Designing a nanobody against a CRM domain protein

The target is a CRM domain-containing protein from Bacilli, possibly just one domain of it.

Target sequence: MLTGKQKRHLRALAHHLDPVFQVGKGGSNEHLIRHINEAIEKRELLKVSVLNNCMEEPRDIAAELAEGTDADIVQVIGKTIVLYKESKDHKTIELP

The site spans several strands, with neighbouring loops and a helix. It mixes nonpolar target residues such as P19, F21 and L51 with polar and charged ones such as Q22, D18 and R43.

Starting nanobody: QVQLVESGGGLVQPGGSLRLSCAASGFDFDEKIMNWVRQPPGKGLEWVSGISAFDGYTTYADSVEGRFTIIRDNDKKMVYLQMTSLKTEDTAVYYCARYEGGGGENELKHEGQGTQVTVSS

The two are predicted to dock like this:
């Protein structure tokens, strides 16, 4: 449940991040979701790149990934998805 | 300072095999997507394969799927491209590349000299 101010803060933090995952023509799957779950617990904020050979729209991919990881969608711009989830054990991002 | 150093290219006959290597340093390698791109003679860059950060979810261009395998070794900070069933159209300079930039750009950047692969009878 992110406020508008919190989303703006997260988008600013994400601006300089490089993506850590790619989604190809197979779309989202359990393997990718598991890897995102592991990474987002440590990072809280990360980007996913949707490759050109992916037949699904980036917004649909974002919804599938967020649902599977229980994360918030911070941003979807072009082929880039930004996800946020507060870490249980490694909280590092201070939200306003 | 970021460095990407490619090696393992050479001259092979059609149907042959090669394994390319990329040694990476100067960045958090384990936390980056790594890619192979190639530049055929007289043409622009073409994406070949990618491997996601950490344990490595892999992706391939249609033209190489089933023939090429991308592998990463996070302990050694290496990425490899195992190529089999090589064809003349695989002739190119091969570069390893990483994403650089923010927002919605997702631009691949190669920084090494590349390694030449020539597939010819």
């Amino acid at each position: 449940m992110l406020t508008g101010k919190q989303k703006r803060h997260l988008r600013a933090l994400a601006h300089h991040l490089d993506p850590v995952f790619q989604v190809g023509k197979g779309g989202s799957n359990e393997h990718l979701i598991r890897h995102i779950n592991e990474a987002i617990e440590k990072r809280e904020l990360l980007k996913v790149s949707v490759l050109n050979n992916c037949m699904e729209e980036p917004r649909d991919i974002a919804a599938e990934l967020a649902e599977g990881t229980d994360a918030d969608i911070v941003q979807v711009i072009g082929k880039t998805i930004v996800l946020y989830k507060e870490s249980k054990d490694h909280k590092t991002i201070e939200l306003p | 300072q970021v460095q990407l150093v490619e090696s393992g290219g050479g001259l092979v006959q059609p149907g042959g095999s090669l394994r390319l290597s990329c040694a990476a340093s100067g960045f958090d390698f384990d936390e980056k997507i790594m890619n192979w791109v190639r530049q055929p003679p007289g043409k622009g860059l073409e994406w070949v394969s990618g491997i996601s950060a950490f344990d490595g979810y892999t992706t391939y261009a249609d033209s190489v799927e089933g023939r090429f395998t991308i592998i990463r070794d996070n302990d050694k900070k290496m990425v490899y491209l195992q190529m089999t069933s090589l064809k003349t159209e695989d002739t190119a300079v091969y570069y390893c590349a990483r994403y650089e930039g923010g927002g919605g750009e997702n631009e691949l950047k190669h920084e090494g000299q590349g390694t030449q692969v020539t597939v010819s009878s």

Numbering runs sequentially along each chain rather than by an antibody scheme, and residues belong to the binder unless marked as the target's. Every structure and outcome here reflects how a prediction model sees the interface, and none comes from an experiment. Each trial makes its swaps in the template, the best design so far, and is judged against it.

Q: Trial 1 makes E107N in CDR3, the third binding loop, where E107 has no consistent contact with the target. What does removing its charge do?

A: The swap is expected to help. N107 also lacks a lasting partner, but nearby E105 now rests against target N52 and hydrogen-bonds to its side chain and backbone. The benefit is probably indirect, perhaps through how the loop settles. E107N enters the template.

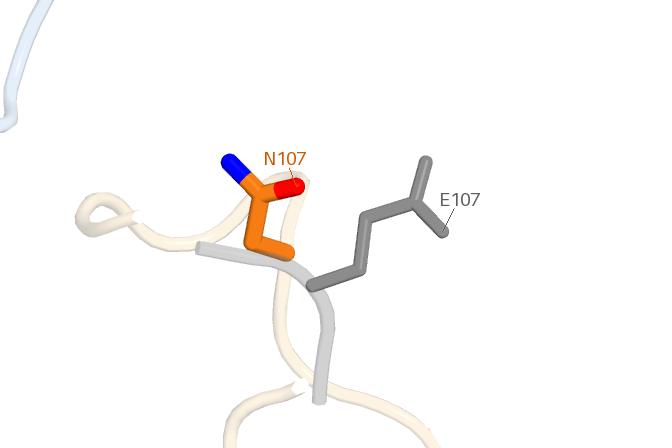
The E107N swap, with the old side chain gray and the new one orange; target residues, blue in close-ups, are too distant to appear here. Only one of the repeated predictions is pictured each time, with dashes for its possible hydrogen bonds; the text counts only contacts that most of the models share.

Q: Y99 in CDR3 lies against target P19 and S49 and hydrogen-bonds to target Q22 and S49. How does Y99N fare in trial 2?

A: The predicted effect is negative. N99 keeps only the contact with target P19, although K32 gains one with target D18. Asparagine is probably too short to reach the tyrosine's polar partners.

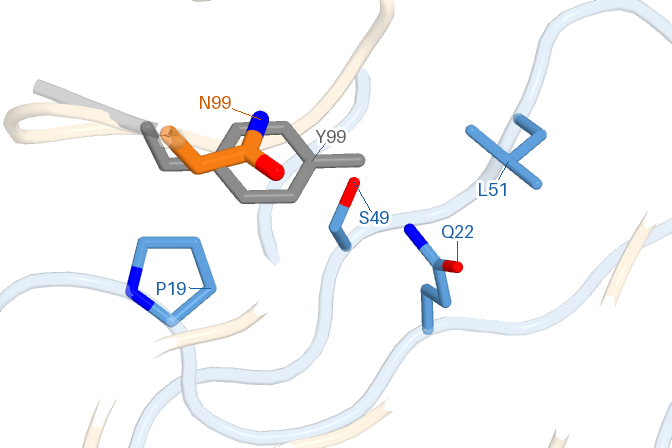
Y99N beside target P19, Q22, S49 and L51.

Q: Trial 3 makes G50E just before CDR2, where the glycine grazes target Q22. What follows?

A: The swap is predicted to be severely damaging. No reliable binding arrangement emerges, so the new contacts are unknown. A long, charged side chain may not fit so near target Q22.

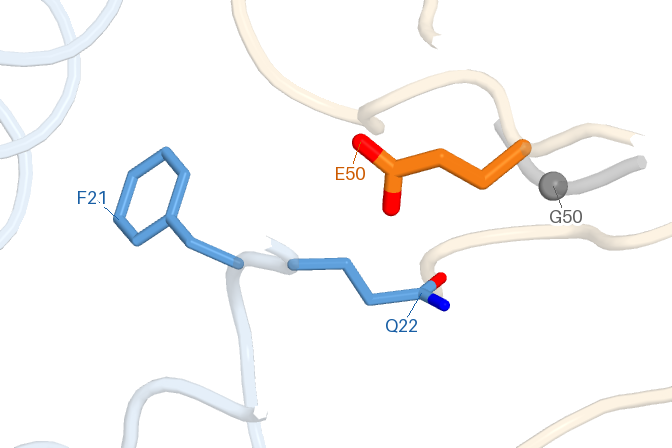
G50E with target F21 and Q22.

Q: Trial 4 combines I51H+G102M. I51 in CDR2 brushes target Q22, while G102 in CDR3 lightly touches target P19 and T80. What is the result?

A: Together they are expected to hurt. H51 has no regular target contact, and M102 only skims target T80. These small changes explain little; a polar histidine might unsettle the nanobody's own packing, but neither swap is isolated.

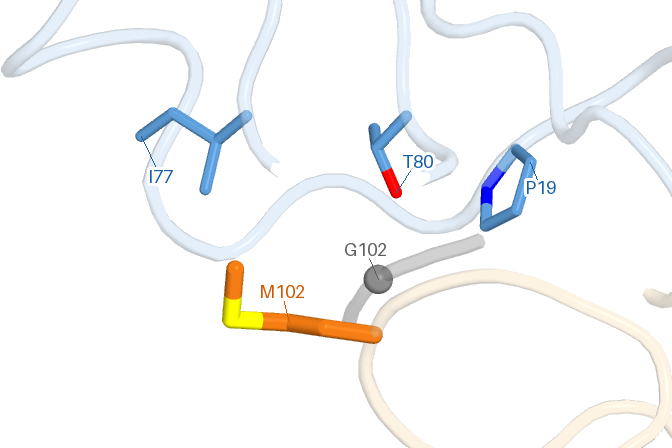
G102M near target P19, I77 and T80.

Q: D55 in CDR2 sits against target H31 and H35, hydrogen-bonding to the latter. E105 contacts target L51 and hydrogen-bonds to target N52. What does D55G+E105D do in trial 5?

A: The pair is predicted to be neutral and is not kept. G55 hardly reaches target H35, while D105 loses target L51 but preserves the bonds to target N52. A shorter acid seems able to do much the same job at 105.

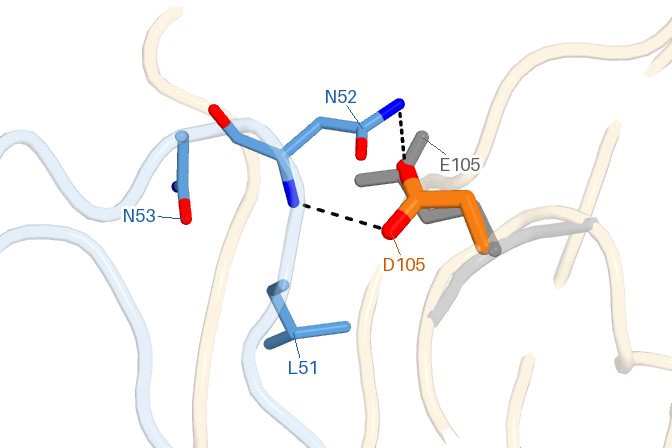
E105D alongside target L51, N52 and N53.

Q: Trial 6 makes Y99K, replacing the tyrosine that meets target P19, Q22 and S49. How does a long, flexible side chain compare?

A: It is predicted to be deleterious. K99 still leans on target P19, but the hydrogen bonds to target Q22 and S49 disappear. As with asparagine, the likely problem is the loss of a rigid ring that positions a hydroxyl.

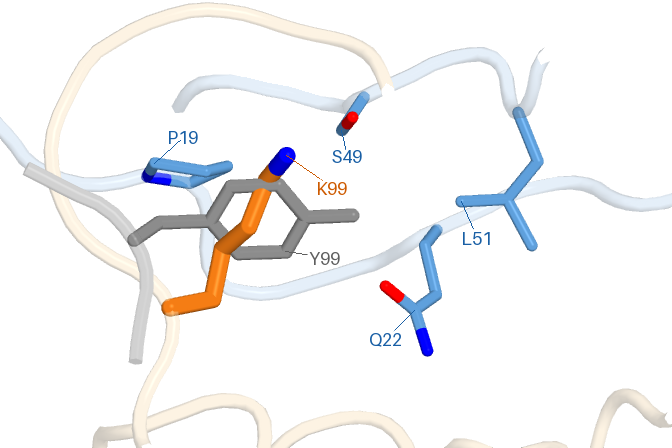
Y99K with target P19, Q22, S49 and L51.

Q: Trial 7 is D55G+G103A. D55 contacts target H31 and H35, and the backbone of G103 in CDR3 hydrogen-bonds to target T80. What happens?

A: The predicted effect is strongly negative. G55 makes a backbone hydrogen bond to target H35, but A103 holds no lasting contact. Since D55G is tolerated in trial 5, suspicion falls on G103A, whose methyl group may restrict the loop's shape, though it is not tested alone.

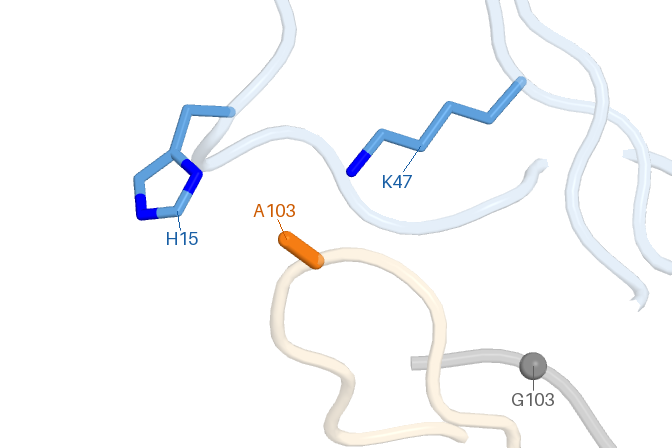
G103A with target H15 and K47, the old binder overlaid on the new pose.

Q: Trial 8 makes D55H+G101N. D55 meets target H31 and H35, while the G101 backbone in CDR3 hydrogen-bonds to target D18 and K47. How does the pair fare?

A: It is expected to hurt. H55 only brushes target H35 and E38, and N101 only brushes target D18. Both positions lose hydrogen bonds, a plausible cause that cannot be assigned to either alone.

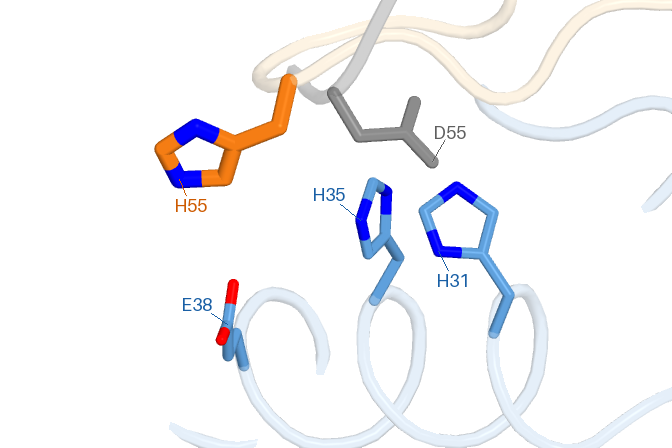
D55H near target H31, H35 and E38.

Q: Y57 in CDR2 rests on target H31, and G103 bonds through its backbone to target T80. What comes of Y57K+G103R in trial 9?

A: The combination is predicted to be highly deleterious. K57 skims target G27 and N29, R103 lies against target H15 instead of T80, and E105 loses its hold on target N52. This spread of changes suggests that CDR3 is displaced, although either swap could contribute.

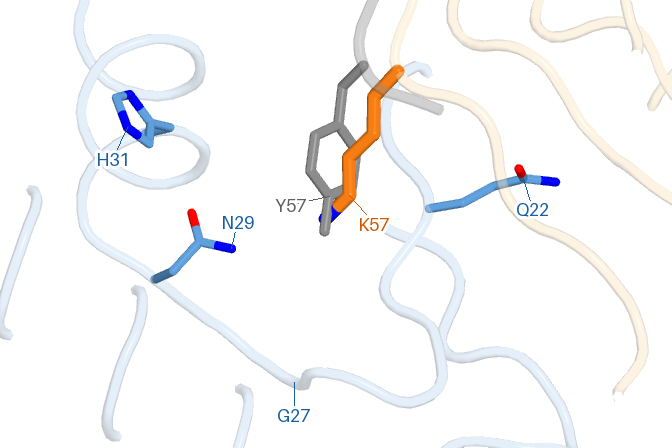
Y57K with target Q22, G27, N29 and H31.

Q: Trial 10 is D55G+E100S. D55 contacts target H31 and H35, while E100 in CDR3 just reaches target D18. What does removing both acids do?

A: The predicted effect is negative. G55 keeps a faint contact with target H35, and S100 remains marginal to target D18. Losing the D55 hydrogen bond may matter, but that loss is tolerated in trial 5, so the contacts do not fully explain this result.

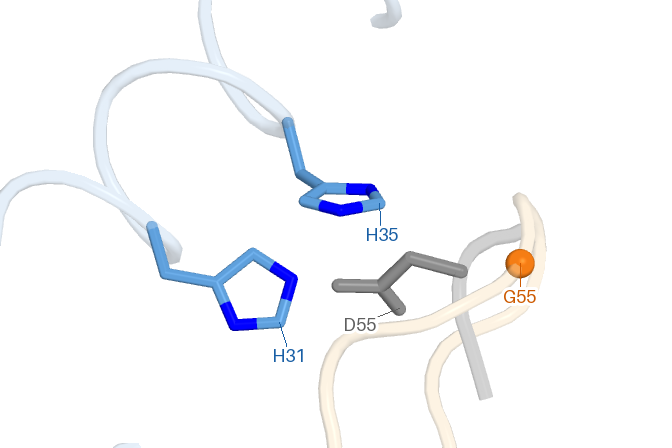
D55G beside target H31 and H35.

Q: Trial 11 makes D55T alone, at the same position facing target H31 and H35. How does threonine compare?

A: It is predicted to be tolerated, and the template stays unchanged. T55 retains both contact and hydrogen bonding with target H35. Y57 also meets that histidine, and D62 gains a hydrogen bond to target N53. A negative charge at 55 therefore seems unnecessary.

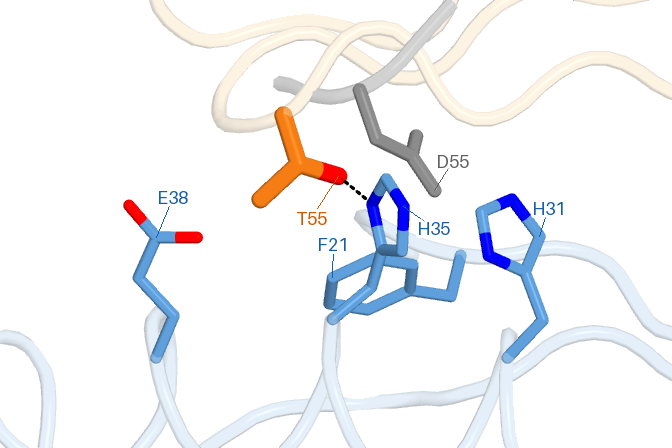
D55T among target F21, H31, H35 and E38.

Q: N35, just after CDR1, hydrogen-bonds to target Q22, and the G101 backbone bonds to target D18 and K47. What does N35S+G101N do in trial 12?

A: The pair is predicted to be neutral and is not carried forward. S35 merely grazes target Q22 and N101 target D18, while Y57 gains contact with target H35. The contacts do not readily explain why losing these bonds costs so little.

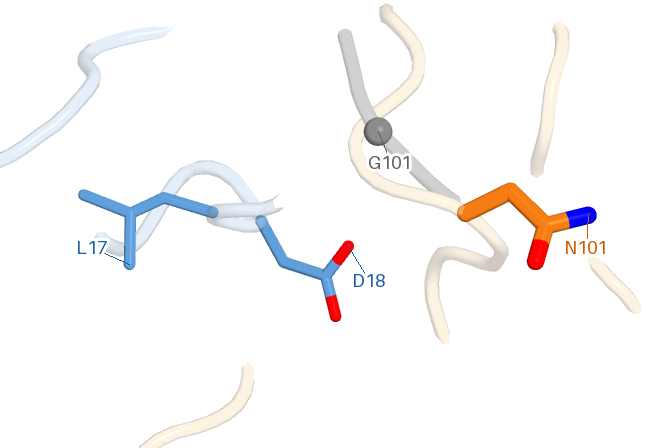
G101N near target L17 and D18.

Q: Trial 13 makes N35D+T59L. Both old residues hydrogen-bond to target Q22, and T59, just past CDR2, also touches target L51. What is the outcome?

A: These swaps are expected to hurt badly. The nanobody cannot be placed on the target with confidence. Putting a charge and a bulky nonpolar group around target Q22 may spoil its polar surroundings, but their separate effects are unknown.

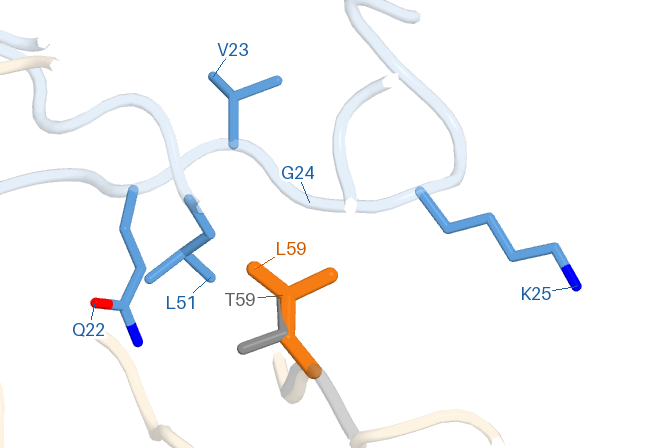
T59L with target Q22, K25 and L51, the variant overlaid on the earlier design's pose.

Q: Trial 14 combines T59S+G103Y. T59 meets target Q22 and L51, and the G103 backbone bonds to target T80. How does this design fare?

A: It is predicted to be very damaging. S59 scarcely reaches target Q22. Y103 lies against target K47, I77 and T80 and hydrogen-bonds to target Q75, but Y99 loses its bond to target Q22 and E105 its bond to the target N52 backbone. The new ring may gain its contacts by pulling the loop out of position, with T59S possibly adding to the cost.

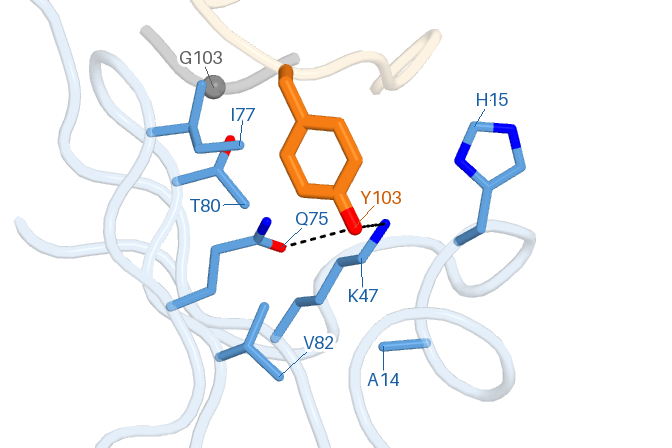
G103Y with target K47, Q75, I77 and T80 among others, the old binder overlaid on the new pose.

Q: Trial 15 makes G102Y, where the glycine lightly touches target P19 and T80. What does a ring do here?

A: The predicted effect is negligible, and the swap is not kept. Y102 finds no stable target partner. Y57 gains contact with target H35, while hydrogen bonds from Y99 to target Q22 and from E105 to target N52 are lost. Bulk may be acceptable here if it stays clear of the target, and those bonds appear dispensable in this setting.

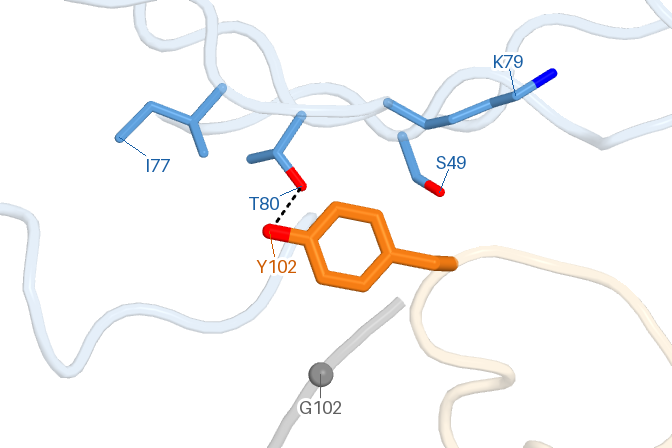
G102Y with target S49, I77, K79 and T80, the old binder overlaid on the new pose.

Q: Trial 16 is Y57M+E100S. Y57 rests on target H31, and E100 just reaches target D18. What follows?

A: The pair is predicted to be beneficial and joins the template. M57 lightly touches target Q22, H31 and L32, while S100 still grazes target D18. Flexible methionine may fit this surface better, and serine may ease repulsion from target D18. However, E100S also appears in the unfavorable trial 10, and neither swap can take sole credit.

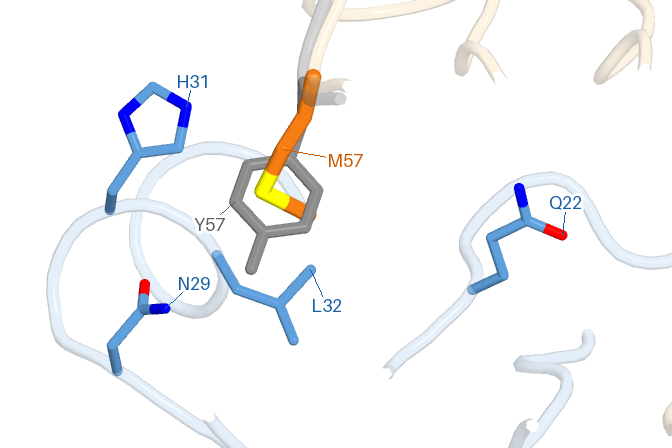
Y57M near target Q22, N29, H31 and L32.

Q: In this template, G102 brushes target P19, K47 and T80. What does G102D do in trial 17?

A: The predicted effect is strongly negative. D102 forms a salt bridge with target K47 and a backbone hydrogen bond to target T80, and E65 pairs with target K25. Yet G103 and G104 lose their backbone bonds to target T80 and S49, respectively, and F54 leaves target A39. Unlike tyrosine, aspartate engages the target here and may drag the loop out of register.

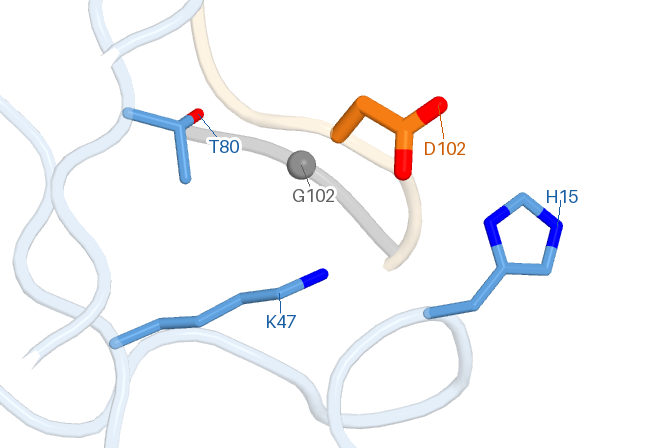
G102D beside target H15, K47 and T80.

The best design overall comes from trial 16 and carries Y57M+E100S+E107N. Together these swaps are predicted to be highly advantageous relative to the start, and the interface is modelled with confidence.

Final nanobody: QVQLVESGGGLVQPGGSLRLSCAASGFDFDEKIMNWVRQPPGKGLEWVSGISAFDGMTTYADSVEGRFTIIRDNDKKMVYLQMTSLKTEDTAVYYCARYSGGGGENNLKHEGQGTQVTVSS

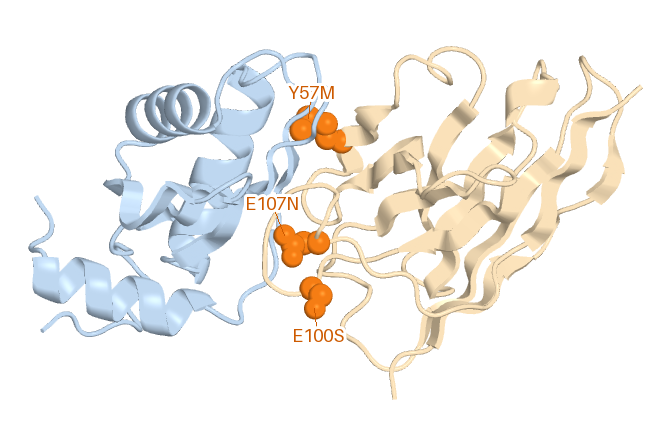
The final complex, with the target pale blue, the binder pale orange and the side chains that differ from the start as orange spheres.

The predictions favor a binder that combines nonpolar contact with hydrogen bonding around target Q22. I33 covers target P19 through Q22, W47 meets target L51, and F54 meets target F21 and A39. Salt bridges join E31, K32 and D62 to target R43, D18 and K25, respectively, although none of these binder positions is varied. Tyrosine is preferred to asparagine or lysine at 99, where it reaches target P19, Q22 and S49. Near target Q22, the safer choices are glycine at 50 and small, uncharged polar residues at 35 and 59.

In CDR3, the predictions favor a glycine-rich stretch whose backbone bonds to target D18, K47, S49 and T80, followed by an acid at 105 facing target N52 and asparagine rather than glutamate at 107. Aspartate or threonine suits 55 beside target H35, and M57 with S100 is favored as a pair. The main things to avoid are acids at 50 or 102, N35D+T59L, and replacing G103, since every design that replaces it is expected to suffer greatly, though always alongside another swap. On this target, a new contact appears to be worth less than keeping the loop's backbone in place.